# Designing a minibinder against ribosomal protein L17

The starting design is an 89-residue helical minibinder that lies across a largely helical face of its target, the 50S ribosomal protein L17 from Hydrogenedentes bacterium.

Target sequence: MKHRIKHRKLNRLVRERKALMKGLAIRLIEKGRVRTTVARAKELRKFVEPLVTRAKVDTVANRRLVASRLPHKPSVRKLFEDYGAKRFSDRPGGYLRVIKISGFRTGDAARMAEVRWSDRRPGASSRG

Starting design: MEEEFSEEELEVYIDTFVLVAELVKDGDYELISDDLLEVARDFFEYIEENNNPELMEKIKKKAREEDGADEKEFKKLIKKFKEFIKELQ

Backbone model:
Amino acid sequence: MKHRIKHRKLNRLVRERKALMKGLAIRLIEKGRVRTTVARAKELRKFVEPLVTRAKVDTVANRRLVASRLPHKPSVRKLFEDYGAKRFSDRPGGYLRVIKISGFRTGDAARMAEVRWSDRRPGASSRG
Amino acid sequence: MEEEFSEEELEVYIDTFVLVAELVKDGDYELISDDLLEVARDFFEYIEENNNPELMEKIKKKAREEDGADEKEFKKLIKKFKEFIKELQ
């Protein structure tokens, strides 16, 4: 009789969750948005937003630190060149928005959400 | 009653599989880490061994929610993933 292939240790699930988080982050950075559960979307925001903050200061040390958390060269480059240096250079945080998709389920936590990049500061002029 | 996966495990496995399968469909192989691929492949092998309609519907629902994949697109997604896994062996 075949043993169950899913008798995994708790440490393995932790590694598997981290791998998924990195994959979602890469897709968010490369595609501009990603859909996942509300809970995972909040975790993704916590994972990515510190990377954007660090990417504001483009040094070899900072690139190495970001790359250690997100081992995908094109995504790291995009964080530094497009988001940290340009889009969010004058914003201290709040780079990502978590938008619930299932708006008609009043009283339920939406199980799905879209994570996407914030616009420039609310209420500020583009020159301001 | 035996549960093969906890709800948490199942969510991670379904989400990982759909993400990897969509990256394969788009030809974005460089976006797939070894750890991510290991999870997606192990889960796919489980699906093939067990042929569970309830589980397949959950995967189909997730693919539709993320990218709007209809039945035809979902079948294509599974076929491309299967071809990709065979090439790795």

Binder helix 1 runs along the target from L13 to R27, placing V12 and L19 against the surface while its acidic side chains pair with target arginines. The following loop reaches target I26, K31 and H72. Helix 2 rests on target E16 and A19, and helix 3 meets target R35 and M112.

Every structure and outcome here is a model's prediction, plausible but untested by experiment. Each variant is built on the running best, initially the starting design, and compared with it.

## The binder's loops

Q: Binder F5, in the N-terminal loop, has no lasting contact with the target. Does F5K help, hurt or make no difference?

A: It is predicted to be neutral and is not kept. K5 also stays clear of the target, which probably explains the tolerance, although a few contacts shift elsewhere.

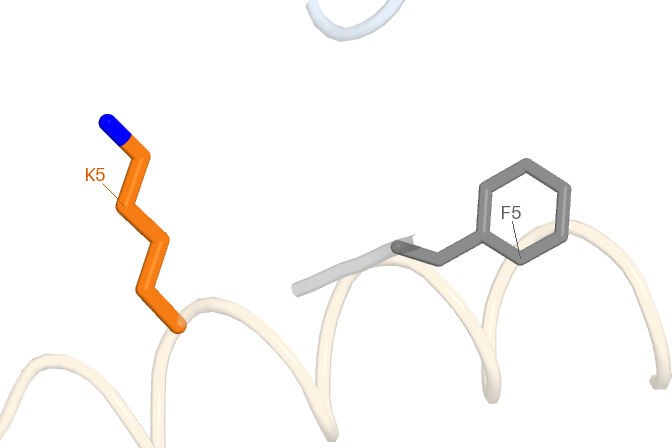
F5K, with no target residue near enough to draw; close-ups show the old side chain in gray, the new one in orange and target residues in blue. Throughout, dashed lines are the polar contacts of just the one model drawn; the description keeps to bonds found in a majority of the models.

Q: Binder E4 grazes target R4, and binder D28, in the loop after helix 1, forms a salt bridge with target K31. What is the verdict on E4Q with D28P?

A: Unfavorable: predicted binding is much weaker. The model finds no reliable placement for this variant. Both replacements remove a negative charge near a basic residue, and proline may also distort the loop, but their effects cannot be separated.

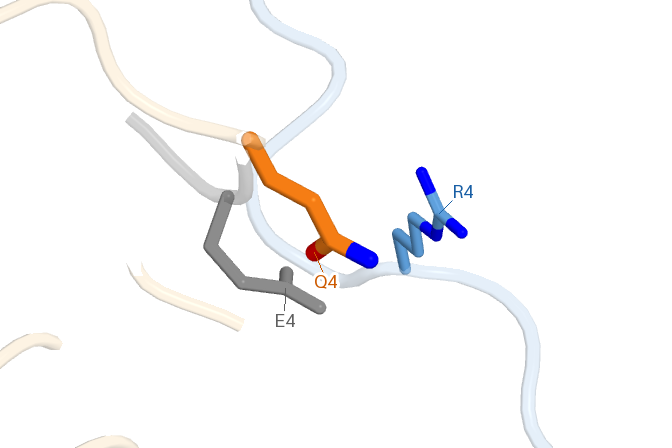
E4Q beside target R4, with the variant overlaid on the earlier pose.

## The faces of helices 1 and 2

Q: Binder L36, in helix 2, rests against target A19. Would L36Q be preferred over the running best?

A: No, the running best is predicted to bind far better. The variant has no dependable pose. Alanine offers only a methyl group, so a polar amide is probably a poor substitute for leucine here.

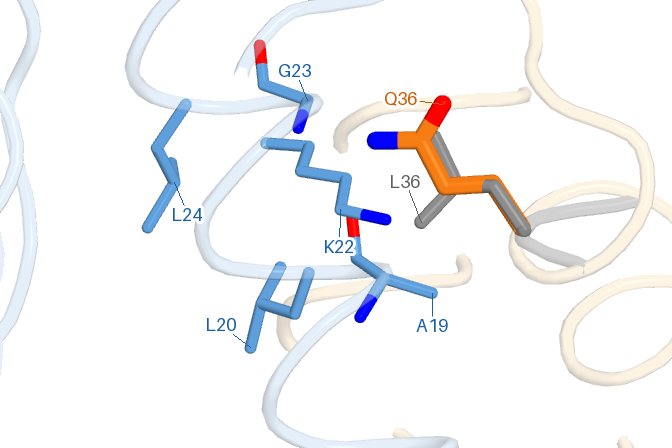
L36Q overlaid on the earlier pose, near target A19, L20 and G23.

Q: Binder V12, in helix 1, nestles against target L13, E16 and R17, while F43 in helix 2 makes no steady contact. Is binding preserved with V12R and F43E?

A: No, it is predicted to fall sharply, and the binder's position becomes uncertain. A long, positive arginine may fit badly in a valine's space beside target R17, though F43E could also be responsible.

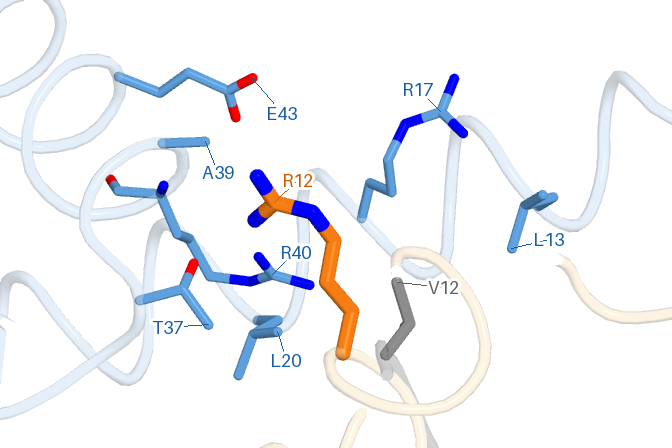
V12R overlaid on the earlier pose, near target L13, R17 and R40.

Q: Binder D15, in helix 1, lies against target L20 and pairs with R40. Binder E66, in helix 3, brushes target R35 and M112. How do D15A and E66R rate together?

A: They hurt predicted binding badly, leaving no trustworthy pose. Alanine cannot keep the salt bridge, and R66 brings positive charge toward target R35. Either could account for the loss.

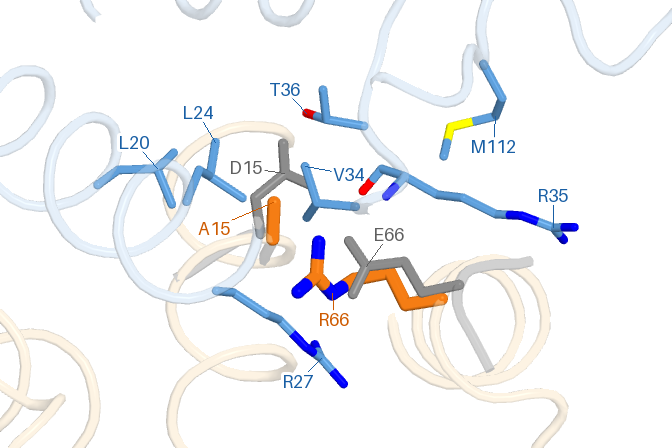
D15A and E66R overlaid on the earlier pose, near target L20, R35 and M112.

Q: Binder F43 has no regular partner on the target. What is the verdict on F43E alone?

A: Unfavorable: predicted binding is weaker, with no settled pose. Lost contacts cannot explain this; the phenylalanine may instead support the binder's own fold. The drop is smaller than with V12R included, suggesting that the arginine does additional harm.

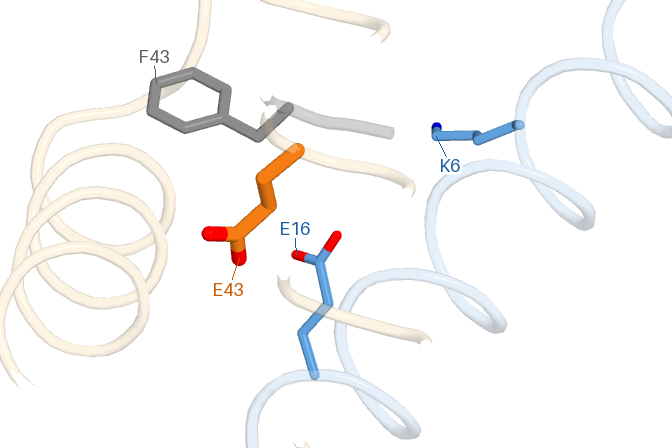
F43E with target K6 and E16.

Q: Binder V12 touches target L13, E16 and R17, and binder L36 touches A19. Would a variant with V12L and L36D be preferred?

A: No, the running best is expected to bind much better. The model cannot place the variant with confidence. Aspartate against a nonpolar patch is a likely cause, consistent with L36Q, but the larger leucine at position 12 may contribute.

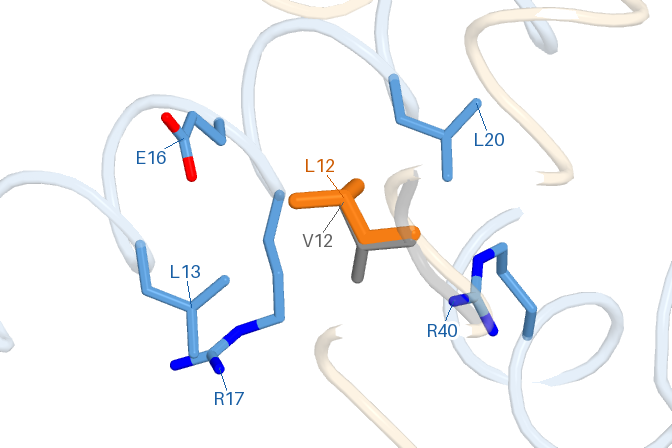
V12L overlaid on the earlier pose, near target L13, E16 and R17.

## Helix 3 and the N-terminus

Q: Binder E2, near the N-terminus, has no steady target contact, and K62 in helix 3 only skims target T37 and M112. Is binding preserved with E2P and K62R?

A: It is predicted to be preserved and greatly improved, so this becomes the running best. The contacts do not explain the gain. P2 stays off the target, R62 skims the same residues, and binder E22 and L31 lose their packing against target R27 and H72, respectively. Proline might stiffen the terminus, or arginine might suit the interface edge, but neither is tested alone.

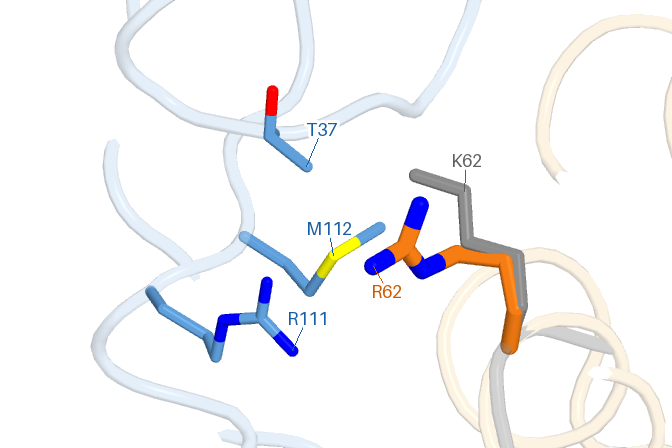
K62R near target T37, R111 and M112, with the old binder overlaid on the new pose.

## Around target R27, I26 and R17

Q: Binder L19, in helix 1, fits against target G23, L24 and R27. Does L19Y help, hurt or leave things unchanged?

A: It hurts predicted binding severely, and no reliable pose emerges. Glycine leaves a shallow hollow on the target helix that probably accommodates leucine but not tyrosine's larger ring and hydroxyl group.

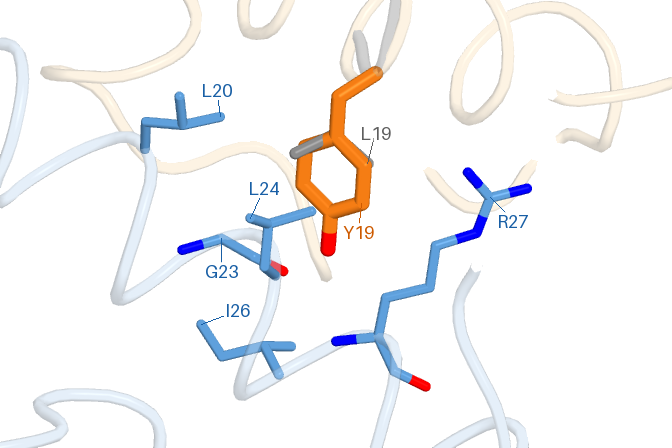
L19Y overlaid on the earlier pose, near target G23, L24 and R27.

Q: Binder E22, in helix 1, forms a salt bridge with target R27, and the binder's loop residue L31 leans on target I26 and E30. What is the verdict on E22R with L31M?

A: Unfavorable, with much weaker predicted binding. M31 keeps the leucine's partners and also reaches target R27, while R22 puts a positive charge beside that same arginine. Repulsion is a plausible cause, but the methionine may share the blame.

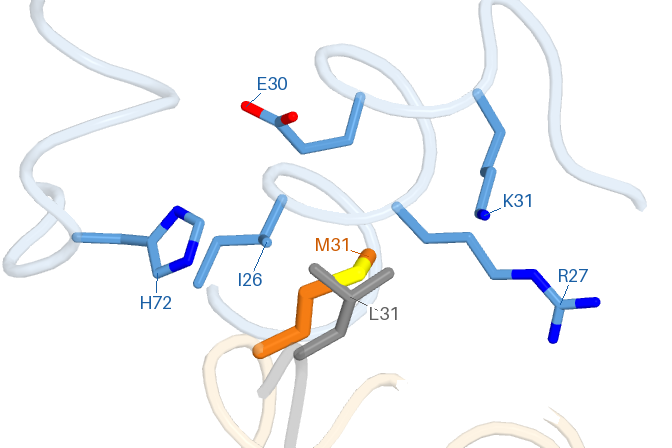
L31M with target I26, R27 and E30.

Q: Binder E8, in helix 1, lies on target L13 and pairs with R17. Would E8R be preferred over the running best?

A: No, the running best is predicted to bind better. R8 sits close to target R17, probably turning attraction into repulsion. Binder R62 gains packing against target M112, which does not make up the difference.

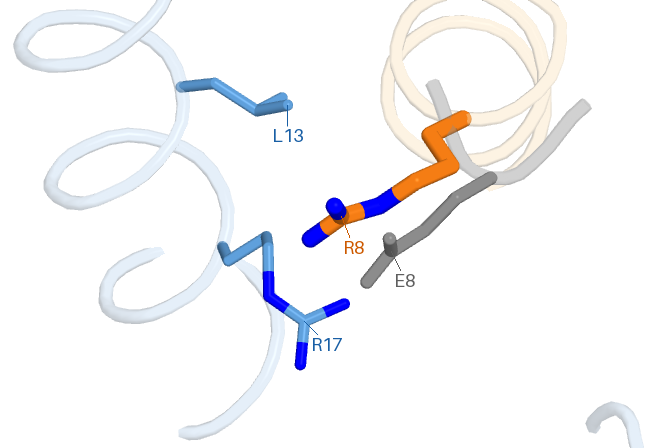
E8R with target L13 and R17.

Q: Binder L31 contacts target I26 and E30. Is binding preserved with L31F alone?

A: No, the predicted reduction is large. F31 keeps both partners and adds target H72, so the contacts do not account for the loss. Together with the variant containing L31M, this hints that leucine's branched shape matters more than extra reach.

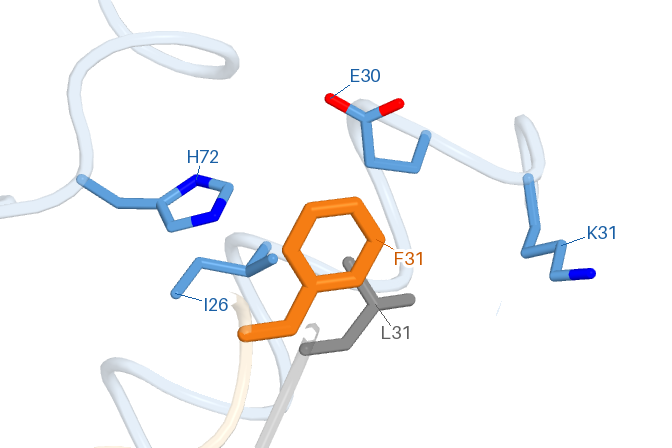
L31F with target I26, E30 and H72.

## The middle of helix 1

Q: Binder T16 makes only a glancing contact with target L20. How does T16F rate?

A: It hurts predicted binding greatly, and the pose is no longer dependable. A light contact need not mean spare room: the ring may wedge the binder away from the target helix.

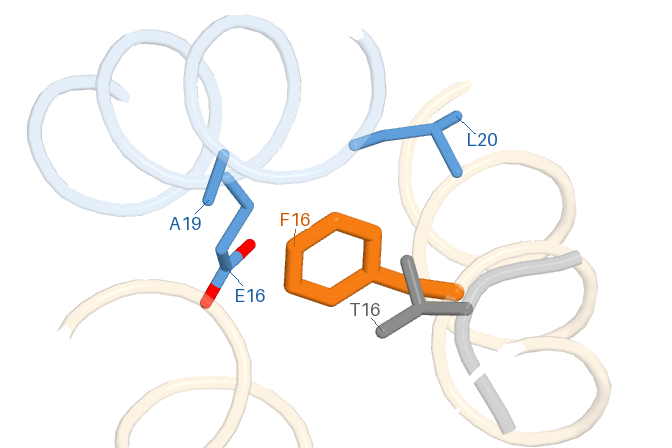
T16F with target E16, A19 and L20.

Q: Binder D15 rests on target L20 and pairs with R40, while E49 in helix 2 has no lasting contact. What is the verdict on D15N with E49Q?

A: Unfavorable: modelled binding is far weaker, with no clear placement. Asparagine has roughly aspartate's shape without its charge. Along with the variant containing D15A, this suggests that the charge matters, though both carry a second replacement.

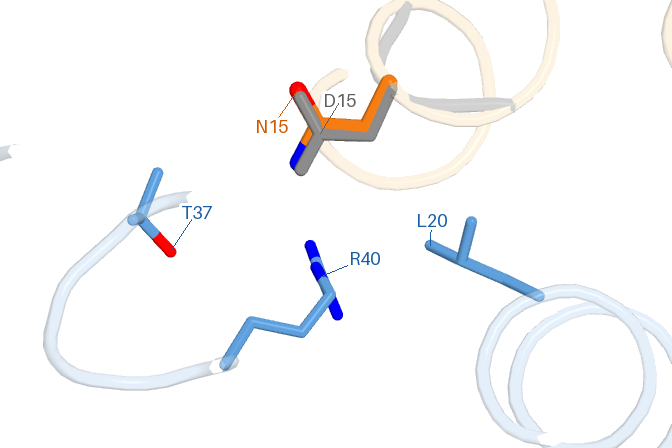
D15N overlaid on the earlier pose, near target L20, T37 and R40.

Q: Binder D15 still faces target L20 and R40. Would D15E be preferred over the running best?

A: Yes, it is predicted to bind better and becomes the running best. E15 keeps both contacts and adds a hydrogen bond to target T36, probably because its extra methylene lets the same charge reach farther. Elsewhere, binder E9 pairs with target K9 and binder R62 settles on M112. The binder's D26 loses a salt bridge to target R27, and its E66 loses packing on M112.

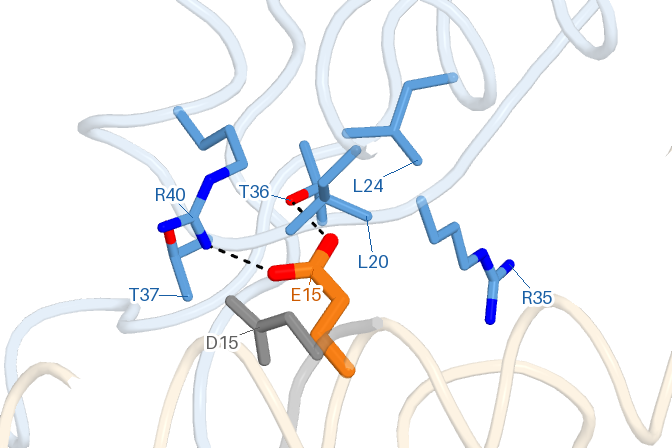
D15E with target L20, T36 and R40.

Q: Binder Y13 lies against target E16 and hydrogen-bonds to it, and binder D28 pairs with target K31. Is binding preserved with Y13K and D28N?

A: Yes, predicted binding is essentially unchanged, and the running best stays. K13 forms a salt bridge with target E16 but also approaches the positive R12, while N28 hydrogen-bonds to target K31. Binder L36 gains contact with target G23, and binder V12 loses L13. These gains and losses may cancel.

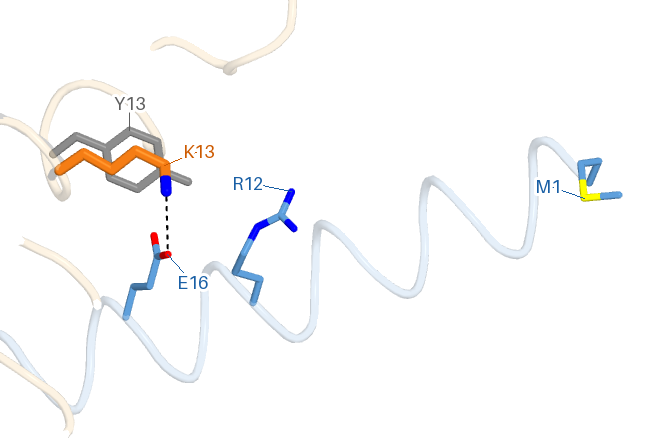
Y13K with target M1, R12 and E16.

## What this target wants from a binder

The best design carries E2P, D15E and K62R, and is predicted to bind far better than the starting design, with a confidently modelled interface.

Final design: MPEEFSEEELEVYIETFVLVAELVKDGDYELISDDLLEVARDFFEYIEENNNPELMEKIKKRAREEDGADEKEFKKLIKKFKEFIKELQ

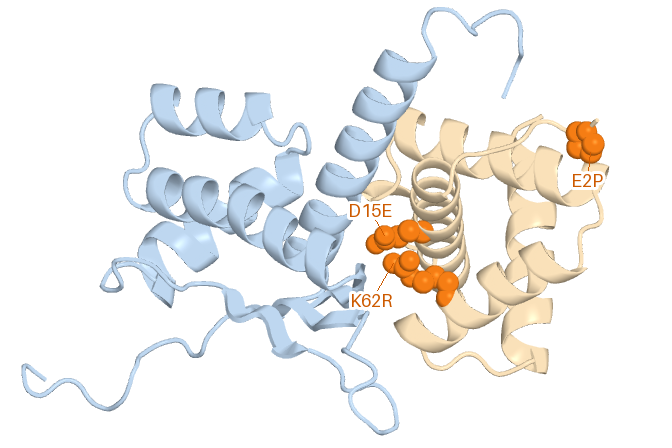
The final complex, with the target in pale blue, the binder in pale orange and side chains that differ from the start as orange spheres.

The predictions favor a nonpolar strip of modestly sized binder side chains: V12 against target L13, E16 and R17, L19 over G23 and L24, L31 on I26, and L36 on A19. Aromatic rings at binder positions 16, 19 and 31 fare badly, as does a polar residue at 36. Binder F43 is worth keeping despite its lack of steady contact.

Around that strip, the predictions favor acidic binder residues facing target arginines: E8 for R17, E11 and E15 for R40, and E22 for R27. Glutamate is preferred to aspartate at position 15, where it also reaches target T36. Positive charge is best avoided at 8 and probably at 12 and 22, although those last positions change only alongside others.

Binder P2 and R62 are favored as a pair, for reasons that remain unclear. Position 5 accepts lysine, and positions 13 and 28 tolerate a joint change that keeps polar contacts with target E16 and K31.